Fitting a minibinder to a putative pre-16S rRNA nuclease

This site on a putative pre-16S rRNA nuclease from Candidatus Magasanikbacteria poses a mixed chemical problem. Nonpolar side chains lie along a strand and a loop, with acidic and basic groups on either side, so a binder must cover greasy surface while accommodating charges that are costly to take out of water.

Target sequence: MYPILGIDYGTARIGCAIADAATHIPLPHATIQVKTKEDAFARIVRMVSDERIATVVVGLPLGQEGKETPMSAKAHAFGEELKQKINANVVFEDERYTSRMGKEASNPKEQRTKGNADQRAAMFIVERFIGRL

Starting binder, 63 residues: MLSREEAIEKLERLKKRVTNAARFLYNEMKESTSDEDFDTLLKRAKAIVGLAQEILKVIKALQ

Predicted starting complex, target first:
Amino acid sequence: MYPILGIDYGTARIGCAIADAATHIPLPHATIQVKTKEDAFARIVRMVSDERIATVVVGLPLGQEGKETPMSAKAHAFGEELKQKINANVVFEDERYTSRMGKEASNPKEQRTKGNADQRAAMFIVERFIGRL
Amino acid sequence: MLSREEAIEKLERLKKRVTNAARFLYNEMKESTSDEDFDTLLKRAKAIVGLAQEILKVIKALQ
């Protein structure tokens, strides 16, 4: 199941983190600036191949009570389409309370480095998935 | 056994991964209140060391 690629899907940016078998600890990997959906898809497909990813974990930003939101629906559609394009397993992880970034929101400089926030969210997604194993 | 071209490609990707992870950790250290998360910082640092050790494996595979 390793390496594991975590995806924090967004329409403007996609955060990526990878956990390797050696440590089981996710590290920030990249933030993709989304120019078109096709370009972003192609970059992720290439990343899966280049890094020999065995499992992709796509975060679902669900709402209160686990209710689907417009963004969680887009993340889910992205993951389902990705299943058709890669050989790795694609799974979904509930990432409710993305407001865990509330501790980070009290740090104004963190807002200038939006890439860190996206990659941090991707790391949390991987950590939650690994924690359920 | 790796060709030289294959090794350069792998090293390019490893350089990017190590650089990005180290930059992230540096920013976390500068901006964090550093409460509670010593174990997390240590785990991140150990993972970065693991990535750097992959560089050694690439160099060894040239032989």

Every structure and binding effect described here is computed, not measured. Target residues are always labelled as such, and all others belong to the binder.

The starting design meets the target with two helices. On helix 1, R17 forms salt bridges with target D20 and E51, F24 lies against target P28, N116, R120 and M123, and E28 pairs with target R120. Helix 2 sets A47, I48 and L51 against target L27.

Round 1 builds K to S at position 10, R to H at position 44 and A to V at position 47 into the starting design. The variant is predicted to be the weaker binder. Beforehand, K10 sits near the like charge of target R52, R44 pairs with target E127, and A47 nestles against target T23, I25 and L27. Valine may crowd that spot, but the variant has no reliable pose to show it. The starting design remains the running best.

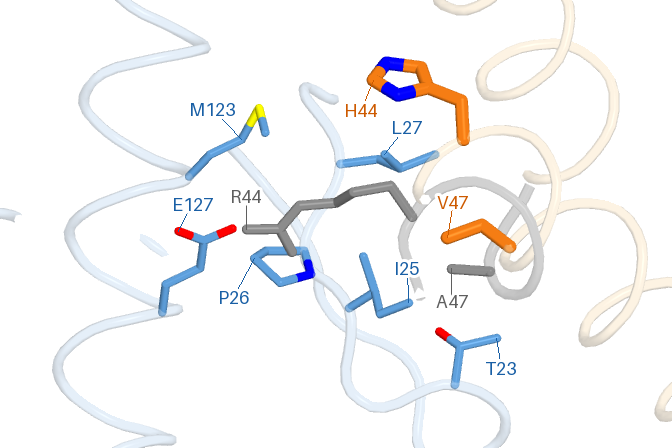
A to V at position 47 and R to H at position 44 near target I25, L27 and E127, with old side chains gray, new ones orange and target residues blue. Here and below, any dashes link polar atoms that lie close in one sampled model; the text follows the consensus of the predictions, so the two can differ.

Round 2 tries R to T at position 44 alone. Predicted affinity stays about level, and the substitution is not kept. Threonine trades the salt bridge to target E127 for contact with target L27. The binder also shifts, pairing E9 with target R52 while N20 loses hydrogen bonds, so gains and losses may cancel.

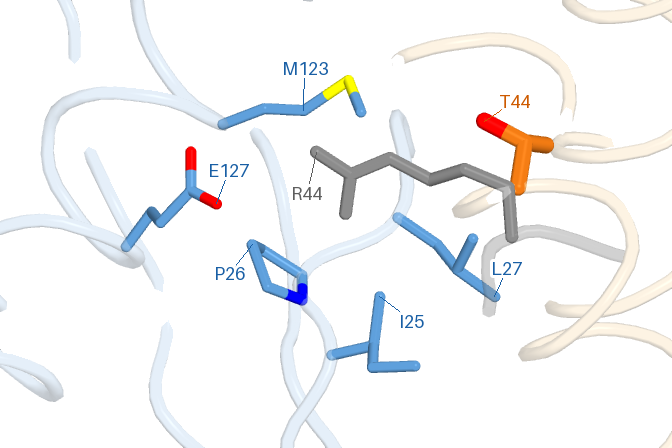
R to T at position 44, with target L27, M123 and E127.

In round 3 the binder is given K to R at position 16, and it is expected to bind better. Lysine has no stable partner, whereas arginine forms a salt bridge with target E51 and a hydrogen bond to the backbone of target D50. Its longer reach and broad guanidinium group probably allow both at once. The other contact changes match those of round 2, which points to R16 itself as the source of the gain. This becomes the running best.

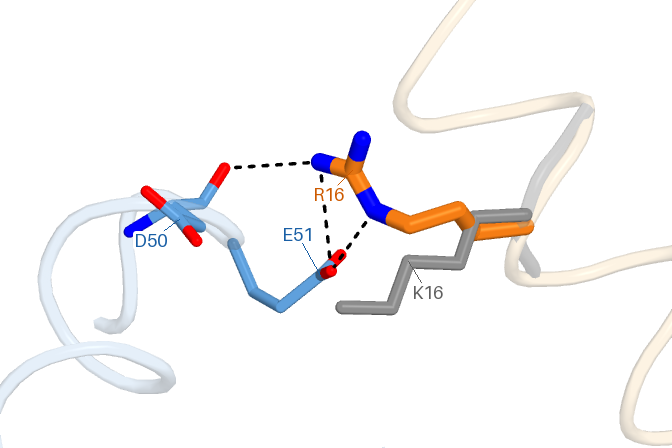
K to R at position 16 beside target D50 and E51, with the old binder laid onto the new pose.

Round 4 incorporates A to V at position 21, E to D at position 36 and I to M at position 48. Computed affinity drops sharply. V21 touches target P28 as well as L27, the shorter D36 loses a salt bridge to target R120, and M48 only grazes target L27, as isoleucine does. E9 also parts from target R52. Extra bulk at 21 may displace helix 1, though the causes cannot be separated. Nothing is kept.

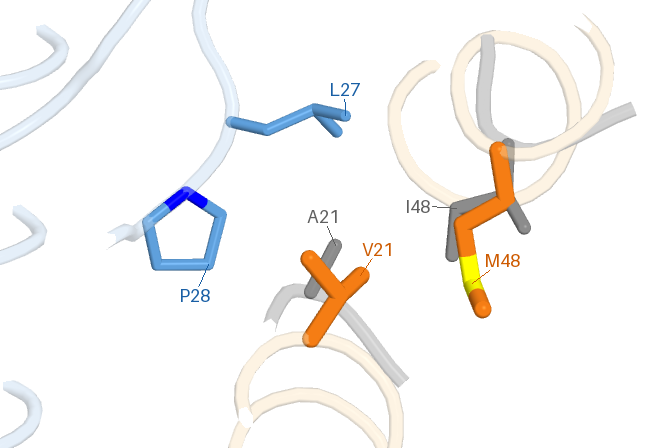
A to V at position 21 and I to M at position 48, with target L27 and P28.

Round 5 combines A to V at position 21, T to I at position 33 and K to P at position 43. The modelled interface weakens, and the running best stands. V21 stays on target L27, and loop position 33 has no steady contact either way. P43 still meets target I25 but lacks lysine's salt bridge to target E127. Proline, having no backbone NH, may also distort helix 2.

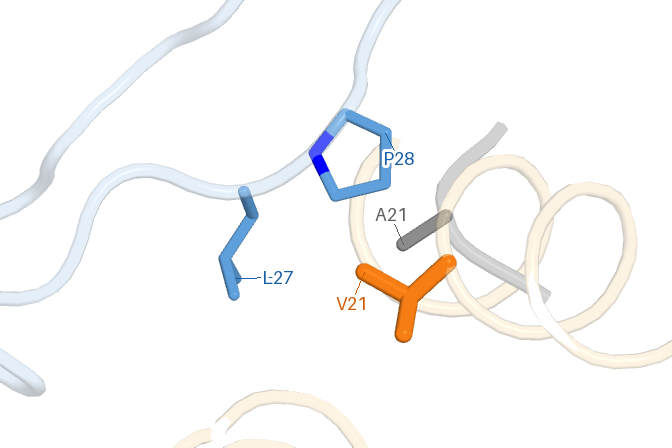
A to V at position 21, with target L27 and P28.

Round 6 swaps in R to Y at position 13, A to W at position 21 and F to M at position 24. This leaves a far weaker predicted binder, which is discarded. In the running best, R13 lies on target E51 and R52, A21 on target L27, and F24 across target P28, N116, Q119 and M123. The variant cannot be placed reliably, but tryptophan is plausibly too large for alanine's space.

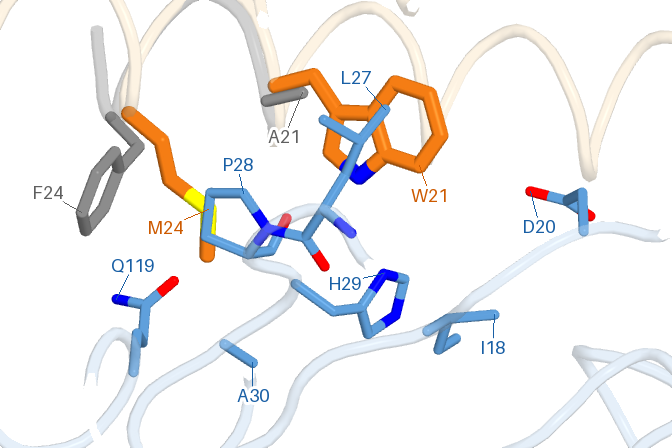
F to M at position 24 and A to W at position 21 near target L27, P28 and Q119, with the variant laid onto the earlier pose.

Round 7 builds a variant with D to N at position 37, T to S at position 40 and A to G at position 47. It is predicted to be the stronger binder, and all three carry forward. Positions 37 and 40 have no steady target contact before or after. Glycine gives up alanine's packing against target I25 and L27, while A21 gains target P28. Losing a methyl group may let the helices settle differently, but the contacts do not clearly explain the gain.

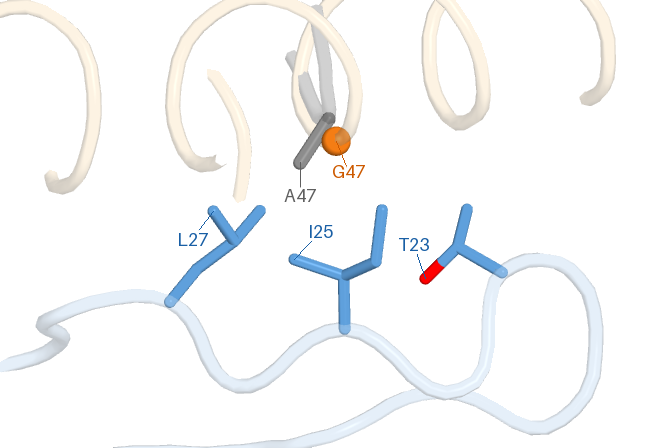
A to G at position 47, with target T23, I25 and L27.

Round 8 tries F to Y at position 24, R to W at position 44 and I to V at position 48. Predicted affinity falls, and none is kept. Y24 loses phenylalanine's contacts with target R120 and M123. W44 lies against target L27, R120 and M123 but forfeits arginine's salt bridge to target E127 and hydrogen bond to the target P26 backbone. Position 48 stays marginal, so the larger rings seem the likelier cause.

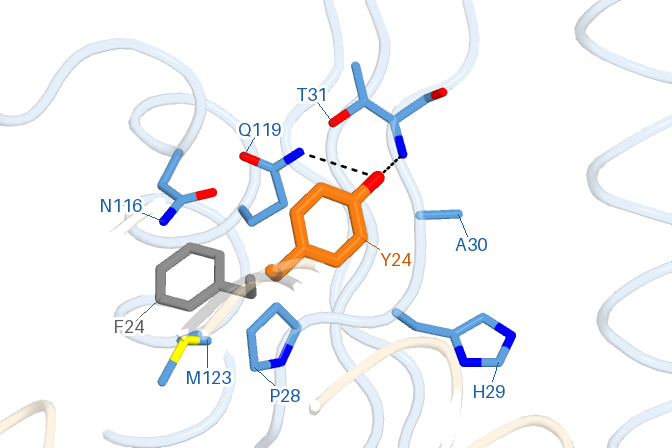
F to Y at position 24, with target P28, N116, Q119 and M123.

In round 9 the binder is given R to H at position 13 and K to I at position 43. It is expected to bind far worse, so both are dropped. R13 rests on target E51 and R52, whereas the shorter, mostly neutral histidine only skims target D50 and E51. I43 loses the salt bridge to target E127 and most contact with target I25. Less reach and positive charge beside these acids may contribute.

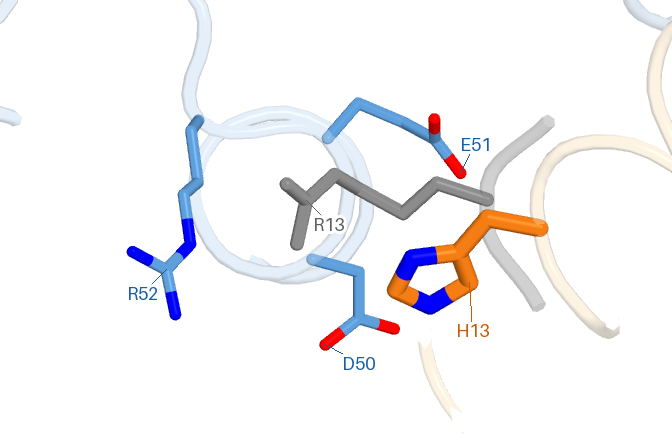
R to H at position 13, with target D50, E51 and R52.

Round 10 incorporates S to L at position 32 and K to R at position 46. Computed affinity hardly changes. L32 loses serine's faint contact with target K109, and either residue at 46 merely brushes target I25. Both positions appear peripheral, and the running best stays.

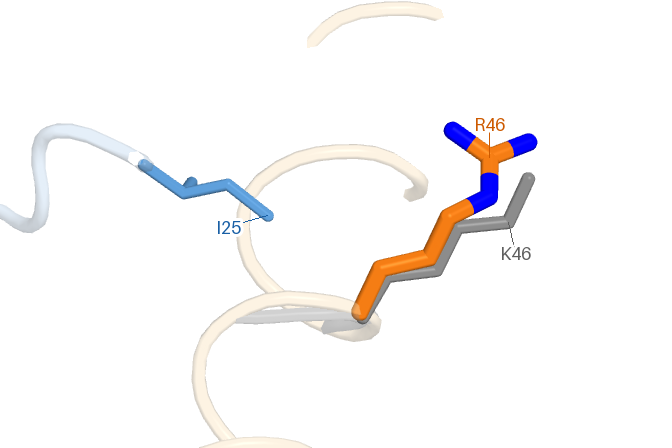
K to R at position 46, with target I25.

Round 11 combines N to L at position 20 and G to S at position 50. The modelled interface weakens, and neither is kept. N20 hydrogen-bonds to both the backbone and side chain of target H29. Leucine still touches that histidine but cannot make those bonds, a loss that probably outweighs the closer contact of S50 with target T23.

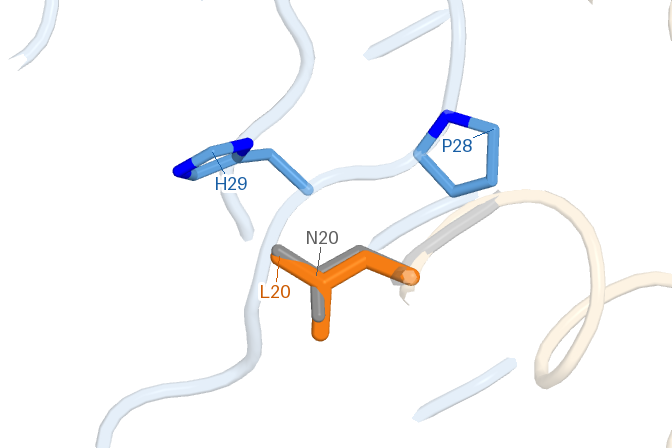
N to L at position 20, with target P28 and H29.

Round 12 swaps in R to K at position 16, R to Y at position 44 and L to R at position 51. The result is a far weaker predicted binder with no dependable pose, and it is discarded. It undoes round 3, removes the R44 salt bridge to target E127, and puts a charge where L51 meets target D20 and the nonpolar target L27. Any of these could contribute.

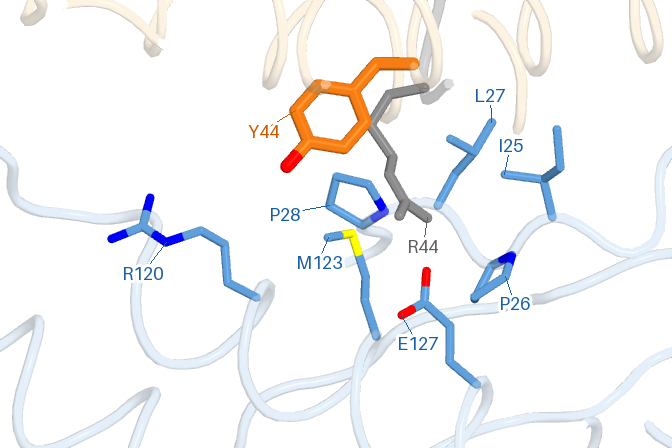
R to Y at position 44, with target P26, L27, M123 and E127.

Round 13 builds R to D at position 16 and E to S at position 31 into the running best. The variant is predicted to be the weaker binder and is set aside. D16 loses arginine's bonds to target D50 and E51, acids that may now repel it. S31 loses glutamate's salt bridge to target R112 and contact with target T113.

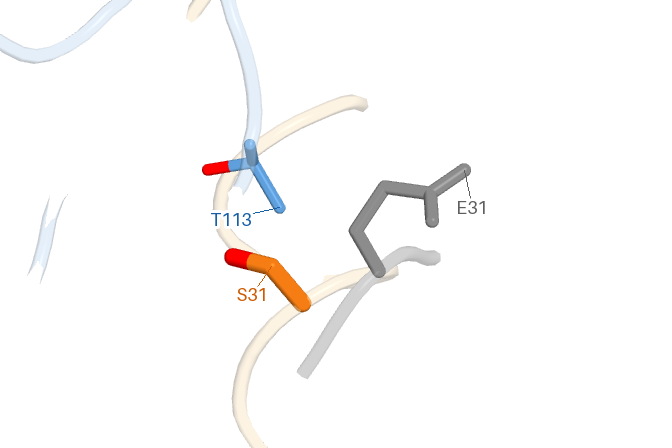
E to S at position 31 near target T113, with the old binder laid onto the new pose.

Round 14 tries R to T at position 44 and L to I at position 51. Predicted affinity rises, and both carry forward. T44 gives up arginine's polar bonds and sits on target L27 and P28, while I51 keeps target L27 and exchanges target D20 for T23. The F24 backbone gains a hydrogen bond to target N116. Compact branched side chains may suit this largely nonpolar patch. Since threonine alone is level in round 2, the gain may depend on I51 or on substitutions adopted since.

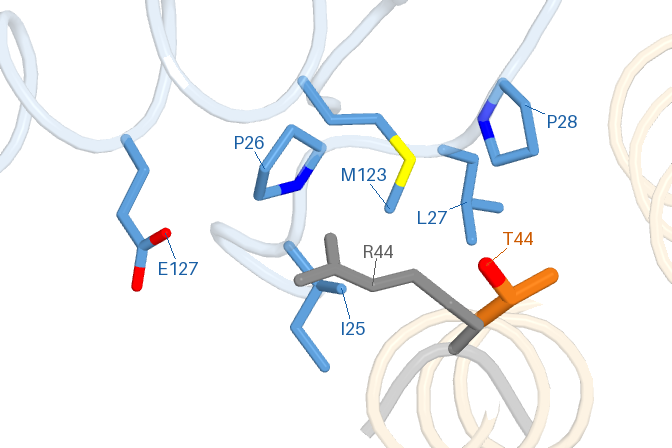
R to T at position 44, with target L27, P28 and E127.

In round 15 the binder is given F to D at position 24 and E to Y at position 31. It is expected to bind about as well as before, and neither is kept. The ring's contacts with target P28, N116, Q119 and R120 vanish, as does the salt bridge from E31 to target R112. These losses do not explain a level result. The binder adopts a different pose, so this says little about the value of F24 in the original one.

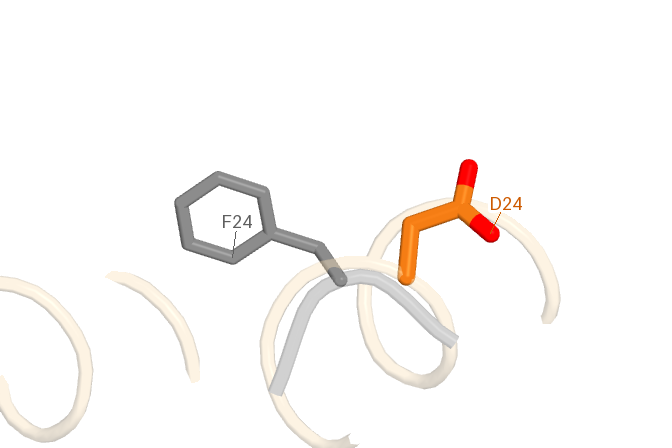
F to D at position 24, with the old binder laid onto the new pose and no target residue near enough to draw.

Round 16 incorporates A to G at position 21 and K to T at position 43. Computed affinity increases, giving a new running best. G21 leaves target L27 and just grazes target P28, while T43 trades the salt bridge to target E127 for contact with target M123. Smaller side chains may ease the fit, though neither is tested alone. Losing that salt bridge is therefore unlikely to explain rounds 5 and 9 by itself.

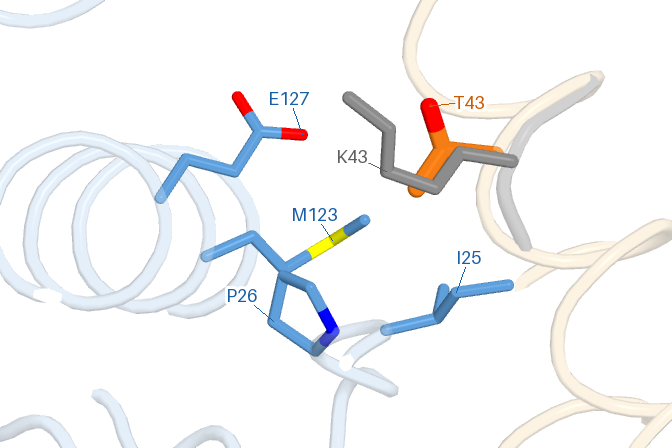
K to T at position 43, with target I25, M123 and E127.

Round 17 combines E to K at position 31 and K to R at position 46. The modelled interface is about as strong as before, and the running best stays. Position 31 moves from a light touch on target T113 to contact with target K114, while position 46 still only skims target I25. This edge seems to tolerate a charge reversal.

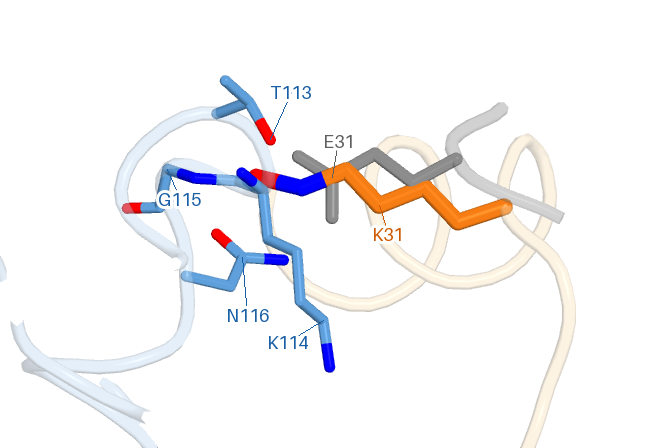
E to K at position 31, with target T113, K114 and N116.

Round 18 swaps in K to R at position 46 and I to V at position 48. This leaves a roughly equal predicted binder, and neither is kept. In a different pose, R46 goes from brushing target I25 to hydrogen-bonding with the target P28 backbone, and V48 loses a faint contact with target L27. The new bond apparently brings no net advantage.

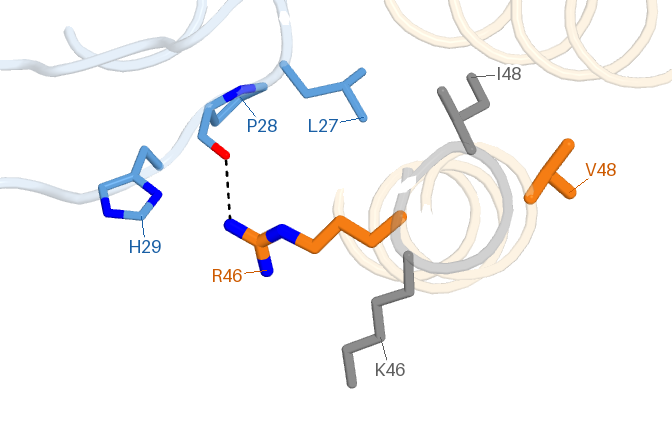
K to R at position 46 and I to V at position 48 near target L27, P28 and H29, with the old binder laid onto the new pose.

The overall best is the round 16 design, predicted to bind far better than the start. Its new residues are R16, G21, N37, S40, T43, T44, G47 and I51.

Final sequence: MLSREEAIEKLERLKRRVTNGARFLYNEMKESTSDENFDSLLTTAKGIVGIAQEILKVIKALQ

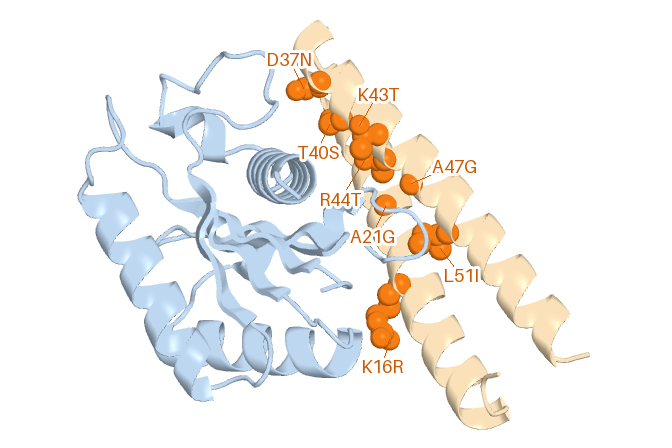
The final complex, with the target pale blue, the binder pale orange and side chains that differ from the start as orange spheres.

The predictions favor arginines at 13, 16 and 17, facing the acidic patch of target D20, D50 and E51, with the clearest evidence at 16. Nearby, E9 pairs with target R52. They favor a hydrogen-bonding side chain at 20 for target H29. In the final pose, F24 covers target P28, N116 and Q119, and joins E28, N37 and S40 around target R120.

Around target L27 and P28, the predictions favor compact residues: glycine at 21 and 47, threonine at 44 and isoleucine at 51, with threonine at 43 against target M123. These gains all come in combinations. With the same caution, the predictions argue against larger side chains at 21 and 47, aromatic rings at 44, proline at 43, arginine at 51, leucine at 20, and replacing the arginines at 13 and 16.